# Designing a nanobody against a nucleotidyltransferase domain-containing protein

Target sequence: MGAQRVVLFGSAARGNAGLSSDLDLLVVWDTPLDFLERTVEAYRRLQPRVALDLLVYTPAEMERLAGRPFIQRALEEGKVLYES

Starting nanobody (VHH): QVQLAETGGGLVQPGGARTLSCAASESILSMLFIGWYRQAPGKPRELVAEIVGLGFLNYGDSLKGRFTISRDNAANTVNLQMNNLAPEDTALYYCNAVSDVGRDAYDYWGQGTQVTVSS

Structure prediction before any mutation:
Amino acid sequence: MGAQRVVLFGSAARGNAGLSSDLDLLVVWDTPLDFLERTVEAYRRLQPRVALDLLVYTPAEMERLAGRPFIQRALEEGKVLYES
Amino acid sequence: QVQLAETGGGLVQPGGARTLSCAASESILSMLFIGWYRQAPGKPRELVAEIVGLGFLNYGDSLKGRFTISRDNAANTVNLQMNNLAPEDTALYYCNAVSDVGRDAYDYWGQGTQVTVSS
């Protein structure tokens, strides 16, 4: 799906994923869709077969959100799975 | 333009509980972030709790276990349940939201509601 970056964060990124743990992904995707629409579209394109929680931000949003504690922690603890 | 209105503040005795509510003028499901910050006199504003995206919860480090954030979709409010309150929790509590308006994330703040824990 034309994403610019995919970061695994949360318990799986810290090495604490259990058998029933969801995967938490932060996706950076340059899209004109609003927050809800792009989240739905990302699930549609990925068609996940495992429990998966998505956060989908545009590059502009990531730049503007860079100072927020949640984003800083996710990127510091996260593992980059894909980057274009 | 998002407007946020806080309710539920007031005077509380130590050990008491209180629920704050934040009503939003736009759907809370469209917010990138929505939650609560607080500021005591002479201290910087600090995160209390927030909901990120559709369900990720993030709590301030010193506040875990006593405060719970939740969403009421029918009322379009975000609520903060505060338990075992202490004088150190006395502060002006602000609702904060980040909207995806105009392709950029803009911060919106309420006017705040005062919580005062008697000493």
């Amino acid at each position: 799906m034309g994403a610019q970056r995919v970061v695994l964060f949360g318990s799986a990124a810290r090495g604490n994923a259990g058998l029933s743990s969801d995967l938490d992904l932060l996706v950076v995707w340059d899209t004109p869709l609003d927050f809800l629409e792009r989240t739905v579209e990302a699930y549609r394109r990925l068609q996940p077969r495992v429990a998966l929680d998505l956060l989908v931000y545009t590059p502009a949003e990531m730049e503007r959100l860079a100072g927020r504690p949640f984003i800083q922690r996710a990127l510091e603890e996260g593992k980059v799975l894909y980057e274009s | 333009q998002v407007q946020l209105a806080e309710t539920g503040g007031g005077l509380v005795q130590p050990g008491g509980a209180r629920t704050l509510s934040c009503a939003a003028s736009e759907s809370i499901l469209s917010m990138l972030f929505i939650g609560w910050y607080r500021q005591a006199p002479g201290k910087p504003r600090e995160l209390v709790a927030e909901i990120v995206g559709l369900g990720f919860l993030n709590y301030g480090d010193s506040l875990k276990g006593r405060f719970t954030i939740s969403r009421d979709n029918a009322a379009n409010t975000v609520n903060l349940q505060m338990n075992n309150l202490a004088p150190e929790d006395t502060a002006l509590y602000y609702c904060n939201a980040v909207s995806d308006v105009g392709r950029d994330a803009y911060d919106y703040w309420g006017q705040g509601t005062q919580v005062t824990v008697s000493s």

The site on this nucleotidyltransferase domain-containing protein combines helices, strands and loops. It offers hydrophobic side chains, including F9, F35, L36, L55, L65 and F70, among charged ones such as D24, E61, R64 and R68. The nanobody meets it with all three CDR loops.

Every structure and binding outcome described here is computed, not measured. Residues are numbered sequentially along each chain, not by an antibody scheme. Substitutions are always in the binder, and each mutant is built on and compared with the current lead, initially the starting nanobody.

## Mutant 1

Would you call I28V in CDR1, together with Y106F in CDR3, a gain or a loss for predicted binding?

Result: Seemingly neither, and the lead stays. Binder position 28 makes no steady contact with either side chain. Y106 only grazes target R64, whereas F106 rests against target E61, R64 and L65, but the added contact brings the pair no clear benefit.

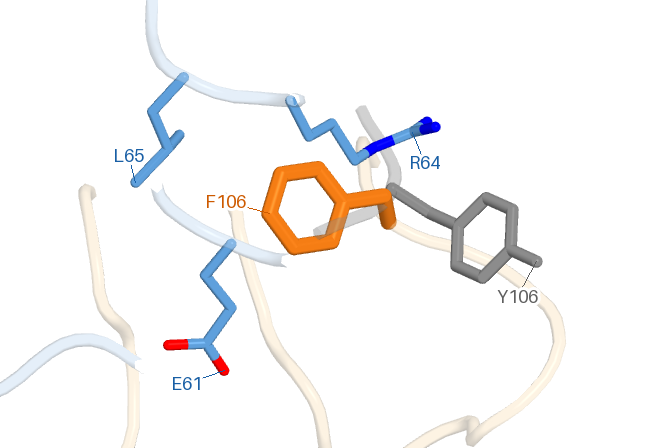
Y106F beside target E61, R64 and L65, with the old side chain gray, the new one orange and target residues blue, as in all the close-ups. These views use one predicted model apiece and draw its polar contacts as dashes; the text counts only contacts that most of the models share.

## Mutant 2

Does F33T, in CDR1, outperform the current lead at binding?

Result: No, they are predicted to perform alike, so the lead is unchanged. Binder F33 lies against target L65, R68, F70 and I71, and the smaller threonine keeps only R68. Its neighbor L32 may compensate, gaining contact with target L65 and a backbone hydrogen bond to target Y57.

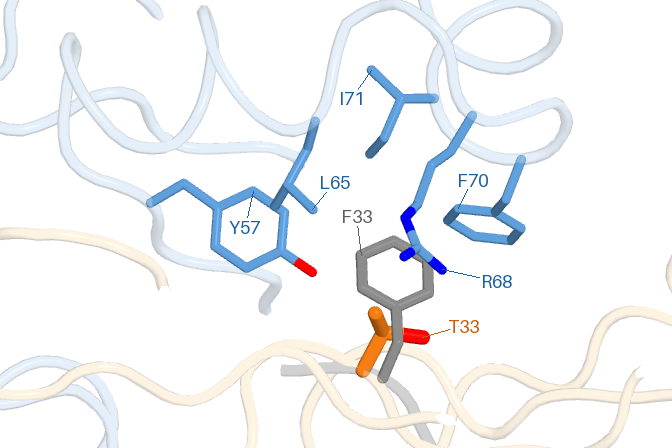
F33T with target Y57, L65, R68, F70 and I71.

## Mutant 3

Do L32P in CDR1 and F56Y in CDR2 make the binder stickier?

Result: No, the model finds it less sticky, and both are dropped. Proline keeps target F35 but loses E61. Tyrosine keeps target F9, D24 and F70 but loses D53 and L55, and framework Y37 loses its hydrogen bond to target R68. Proline's backbone constraint or tyrosine's added hydroxyl could be responsible.

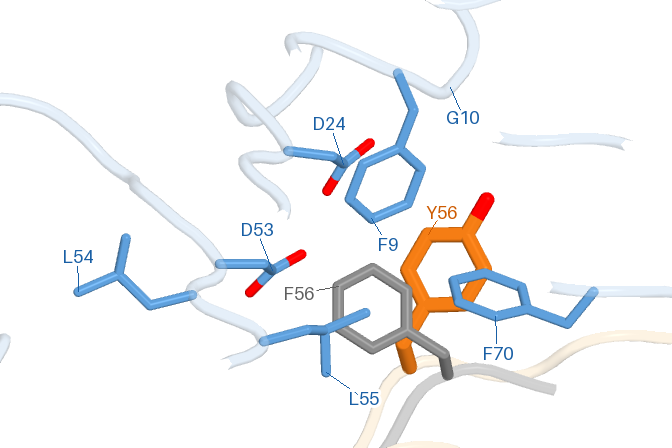
F56Y with target F9, G10, D24, D53, L54, L55 and F70.

## Mutant 4

If we make R103G in CDR3, do we lose affinity?

Result: No, we are predicted to gain it, and this mutant becomes the current lead. The arginine has no steady target contact, while glycine forms a backbone hydrogen bond to target T58. Binder D100 also no longer sits close to the like-charged target D34. Glycine's flexibility may let the loop settle more comfortably.

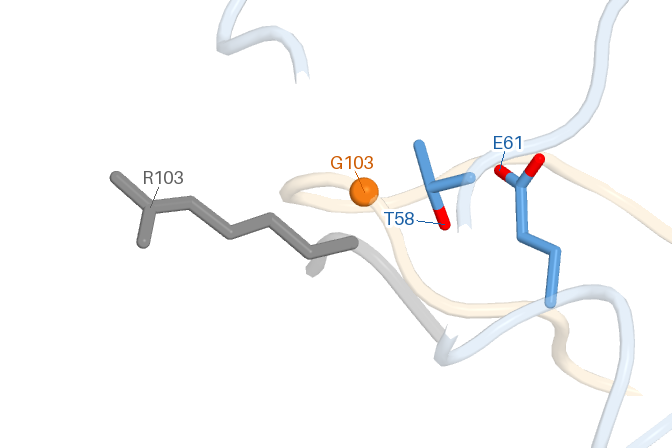
R103G with target T58 and E61.

## Mutant 5

Is L54D, in CDR2, a gain or a loss for binding?

Result: A predicted loss, so leucine stays. It touches target L36, whereas aspartate finds no steady partner, and binder G103's hydrogen bond to target T58 disappears too. A short, charged side chain is probably a poor match for this hydrophobic patch.

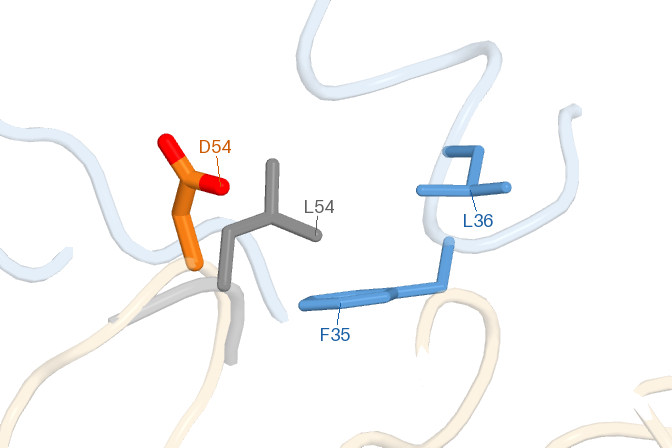
L54D with target F35 and L36.

## Mutant 6

Does F56W in CDR2, combined with D104W in CDR3, outperform the current lead?

Result: No, their computed binding is similar, and neither is kept. W56 retains the phenylalanine's partners, reaches target L54 and hydrogen-bonds to target D24. W104 trades a salt bridge with target R64 for contact with target A60, while binder D107 picks up R64. The substitutions may each be neutral, or they may cancel.

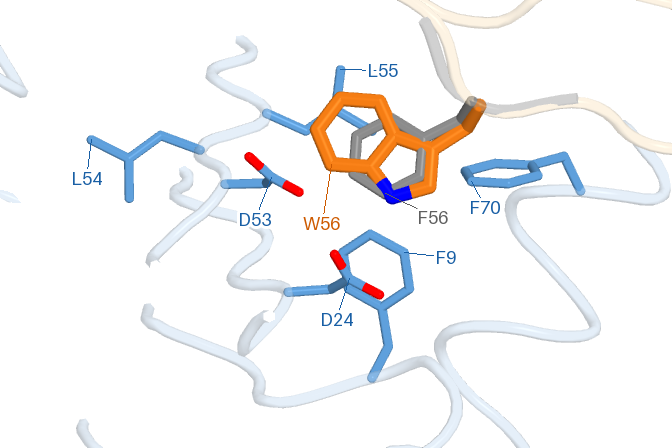
F56W with target F9, D24, D53, L54, L55 and F70.

## Mutant 7

Does L32F, in CDR1, make the binder stickier?

Result: No, it is predicted to be far less sticky, and leucine stays. The ring keeps target F35, Y57 and E61 and adds L65. However, binder D100 loses its contact with target F35, its hydrogen bond to that residue's backbone and its salt bridge with target R38. The bulky ring may crowd the neighboring CDR3.

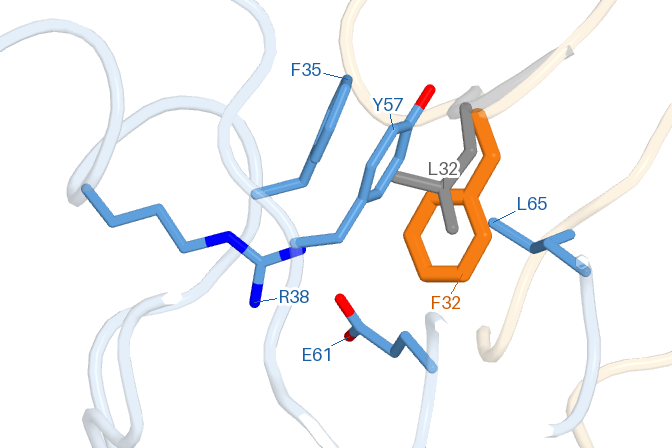
L32F with target F35, R38, Y57, E61 and L65.

## Mutant 8

If we make N58M in CDR2 and G103R in CDR3, do we lose affinity?

Result: Yes, predicted affinity falls, and the lead stands. Methionine extends from target F70 to P69 and R73. The restored arginine now keeps the backbone hydrogen bond to target T58, touches T31 and P32, and forms a salt bridge with D30. These richer contacts do not explain the loss. It agrees with the earlier preference for glycine, though N58M may contribute.

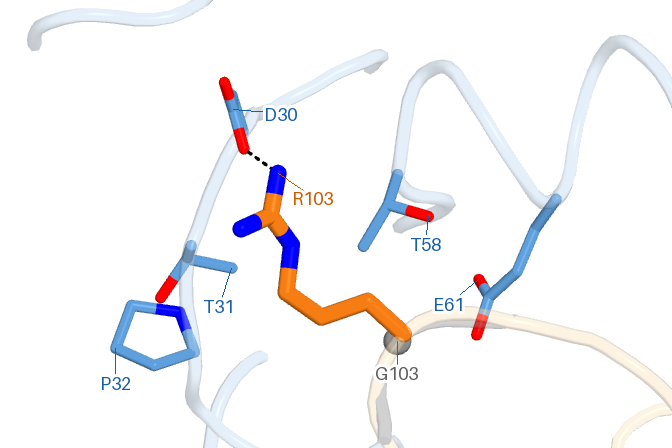
G103R with target D30, T31, P32, T58 and E61.

## Mutant 9

In your view, is V98L in CDR3 a gain or a loss for binding?

Result: A large predicted loss, so valine stays. Valine just brushes target L65 and R68, while leucine presses against L65. Further along the binder loop, D100 loses its side-chain packing with target F35, G103 its hydrogen bond to target T58, and D104 its packing with target R64. The extra bulk seems to shift the loop.

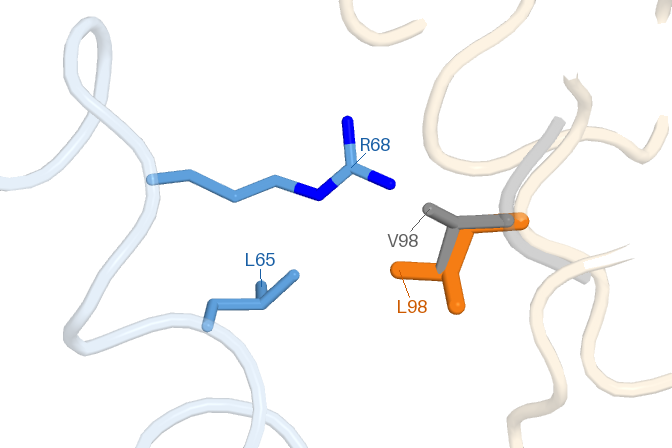
V98L with target L65 and R68.

## Mutant 10

Does D100S, in CDR3, outperform the current lead at binding?

Result: No, the predictions are about level, and the lead is unchanged. Aspartate bonds to the backbone of target F35 and pairs with R38, but sits near the like-charged E61. Serine gives up those contacts and hydrogen-bonds to E61 instead. Relief from repulsion plausibly offsets what is lost.

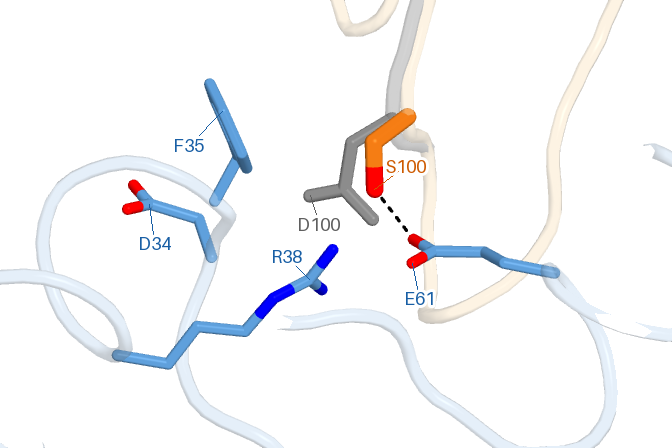
D100S with target D34, F35, R38 and E61.

## Mutant 11

Do L54F in CDR2 and D104H in CDR3 make the binder stickier?

Result: Yes, it is modelled as stickier, and both join R103G in the current lead. Where leucine touches only target L36, phenylalanine spans F35, L36 and T39. Histidine exchanges the salt bridge with target R64 for contact with A60. Broader hydrophobic coverage is an attractive explanation, but neither substitution is tested alone.

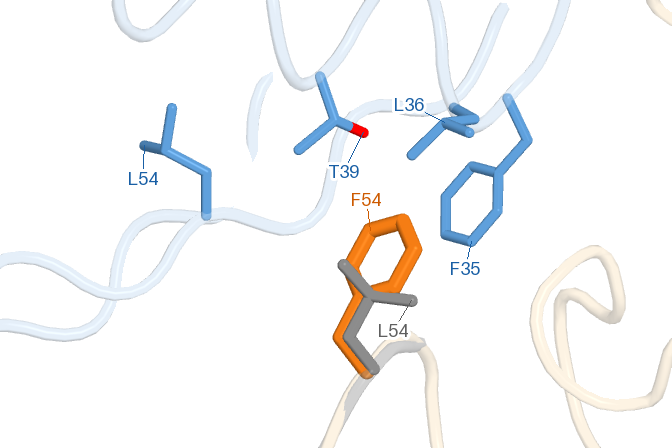
Binder L54F with target F35, L36, T39 and L54.

## Mutant 12

If we make D100N in CDR3, do we lose affinity?

Result: Yes, computed affinity falls, so aspartate stays. Like serine, asparagine swaps target F35 and R38 for a hydrogen bond to E61. This time, binder G103 also loses its bond to target T58, and binder A105 leaves target L65. That wider disturbance may explain the difference, although serine was tested on an earlier lead.

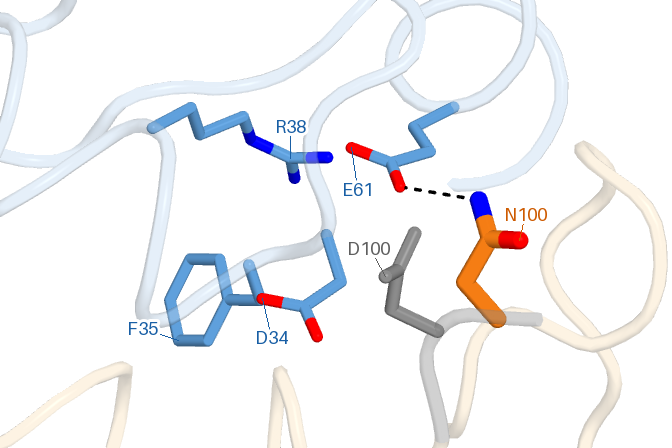
D100N with target D34, F35, R38 and E61.

## Mutant 13

Is F56Y in CDR2, paired with G103A in CDR3, a gain or a loss for binding?

Result: The prediction is a large loss, and neither is kept. Tyrosine holds target F9 and F70 but loses D24, D53 and L55. Alanine loses the hydrogen bond to target T58 and only skims T58, A60 and E61. Both mutants containing Y56 fare worse, but each has another substitution that could share the blame.

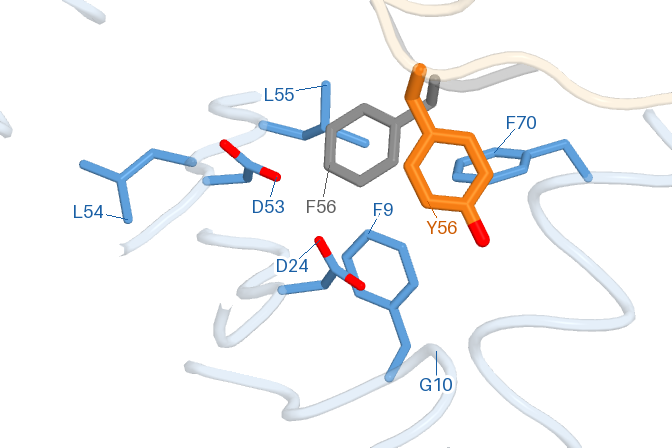
F56Y with target F9, G10, D24, D53, L54, L55 and F70.

## Mutant 14

Does L32Y, in CDR1, outperform the current lead at binding?

Result: No, it is predicted to underperform by a wide margin, and leucine stays. Tyrosine keeps target F35, Y57 and E61 and adds hydrogen bonds to R38 and E61. Yet binder D100 again loses target F35, and binder F33 loses target F70. Since D100S gives up F35 without penalty, the likelier problem with both rings is a broader misfit.

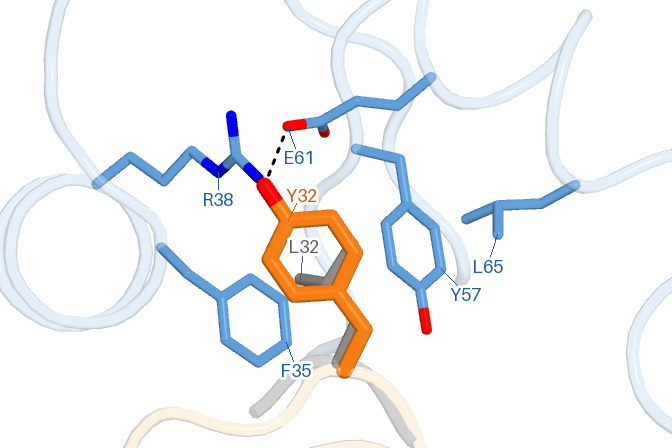
L32Y with target F35, R38, Y57, E61 and L65.

## Mutant 15

Do F54Y in CDR2 and H104M in CDR3 make the binder stickier?

Result: No, it is expected to be about equally sticky, so the lead stands. Tyrosine covers the same target F35, L36 and T39, adding a hydrogen bond to the L36 backbone. Methionine touches target A60 as histidine does, while binder A105 loses target L65. Both positions appear to allow some variety.

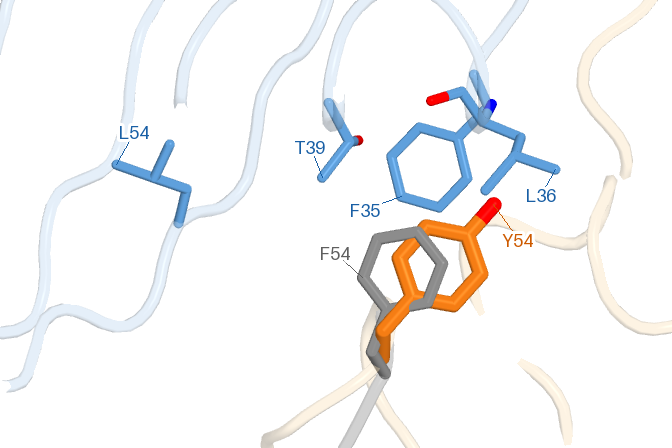
F54Y with target F35, L36, T39 and L54.

## Mutant 16

If we make E50S in CDR2, do we lose affinity?

Result: Yes, predicted affinity falls sharply, and glutamate stays. E50 forms a salt bridge with target R68, which a short, neutral serine cannot reproduce. The mutant cannot be placed reliably on the target, so its contacts are unknown, but the outcome suggests that this charge pair anchors the complex.

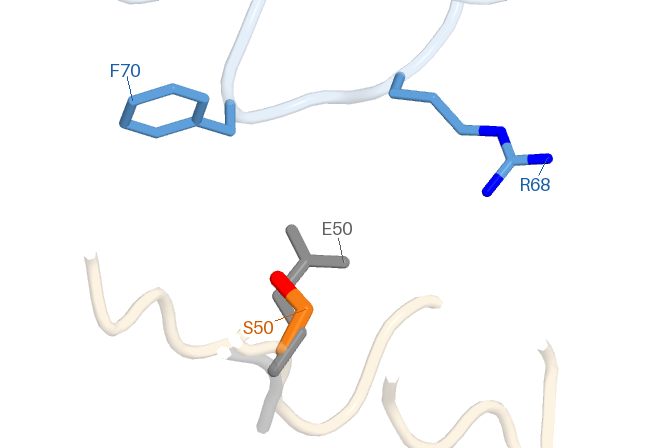
E50S with target R68 and F70.

## Mutant 17

Would you judge L32M, in CDR1, a gain or a loss for binding?

Result: Seemingly a wash in the prediction, and leucine stays. Methionine keeps target F35, Y57 and E61, though binder F33 loses target F70. Binder D100 holds its contacts, which suggests that a flexible chain fits where a rigid ring does not.

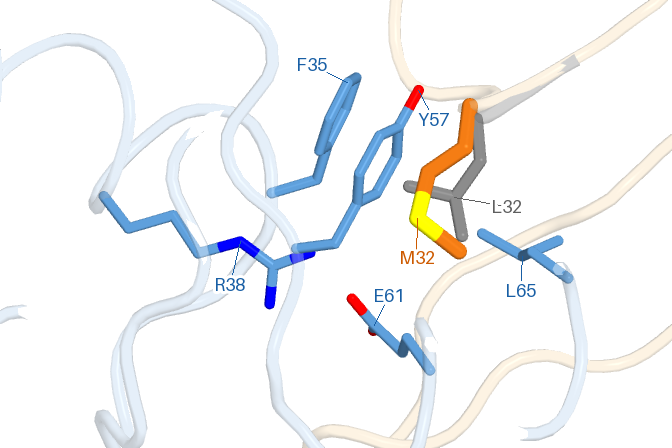
L32M with target F35, R38, Y57, E61 and L65.

## What this target wants from a binder

The best design is mutant 11, carrying L54F, R103G and D104H. It is predicted to bind far better than the starting nanobody, with moderate confidence in the modelled interface.

Final sequence: QVQLAETGGGLVQPGGARTLSCAASESILSMLFIGWYRQAPGKPRELVAEIVGFGFLNYGDSLKGRFTISRDNAANTVNLQMNNLAPEDTALYYCNAVSDVGGHAYDYWGQGTQVTVSS

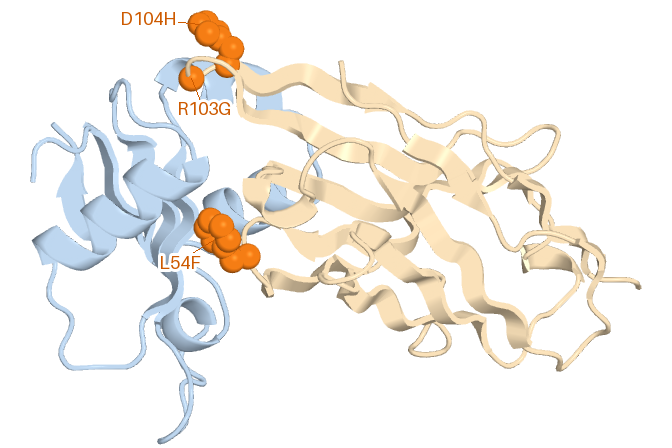
The final complex, with the target pale blue, the binder pale orange and the side chains that differ from the start as orange spheres.

The predictions favor an acidic partner for target R68. Binder E50 appears central, with N96 and D107 engaging the same arginine.

They also favor hydrophobic coverage by CDR2. Binder V52 and F56 cover target L55 and F70, with F56 reaching F9. An aromatic residue at binder position 54 suits target F35, L36 and T39, though the evidence comes from paired substitutions. In CDR1, position 32 does best with leucine or methionine, while F33 can give way to threonine despite its broad contacts.

In CDR3, the models prefer glycine at 103, beside target T58, and valine at 98. Position 100 accepts aspartate or serine, and 104 seems permissive.

The substitutions to avoid, on these predictions, are aromatic rings at 32, serine at 50, aspartate at 54, leucine at 98 and asparagine at 100, with tyrosine at 56 also suspect. Extra contacts are a poor guide here, especially when they come at the expense of CDR3's fit.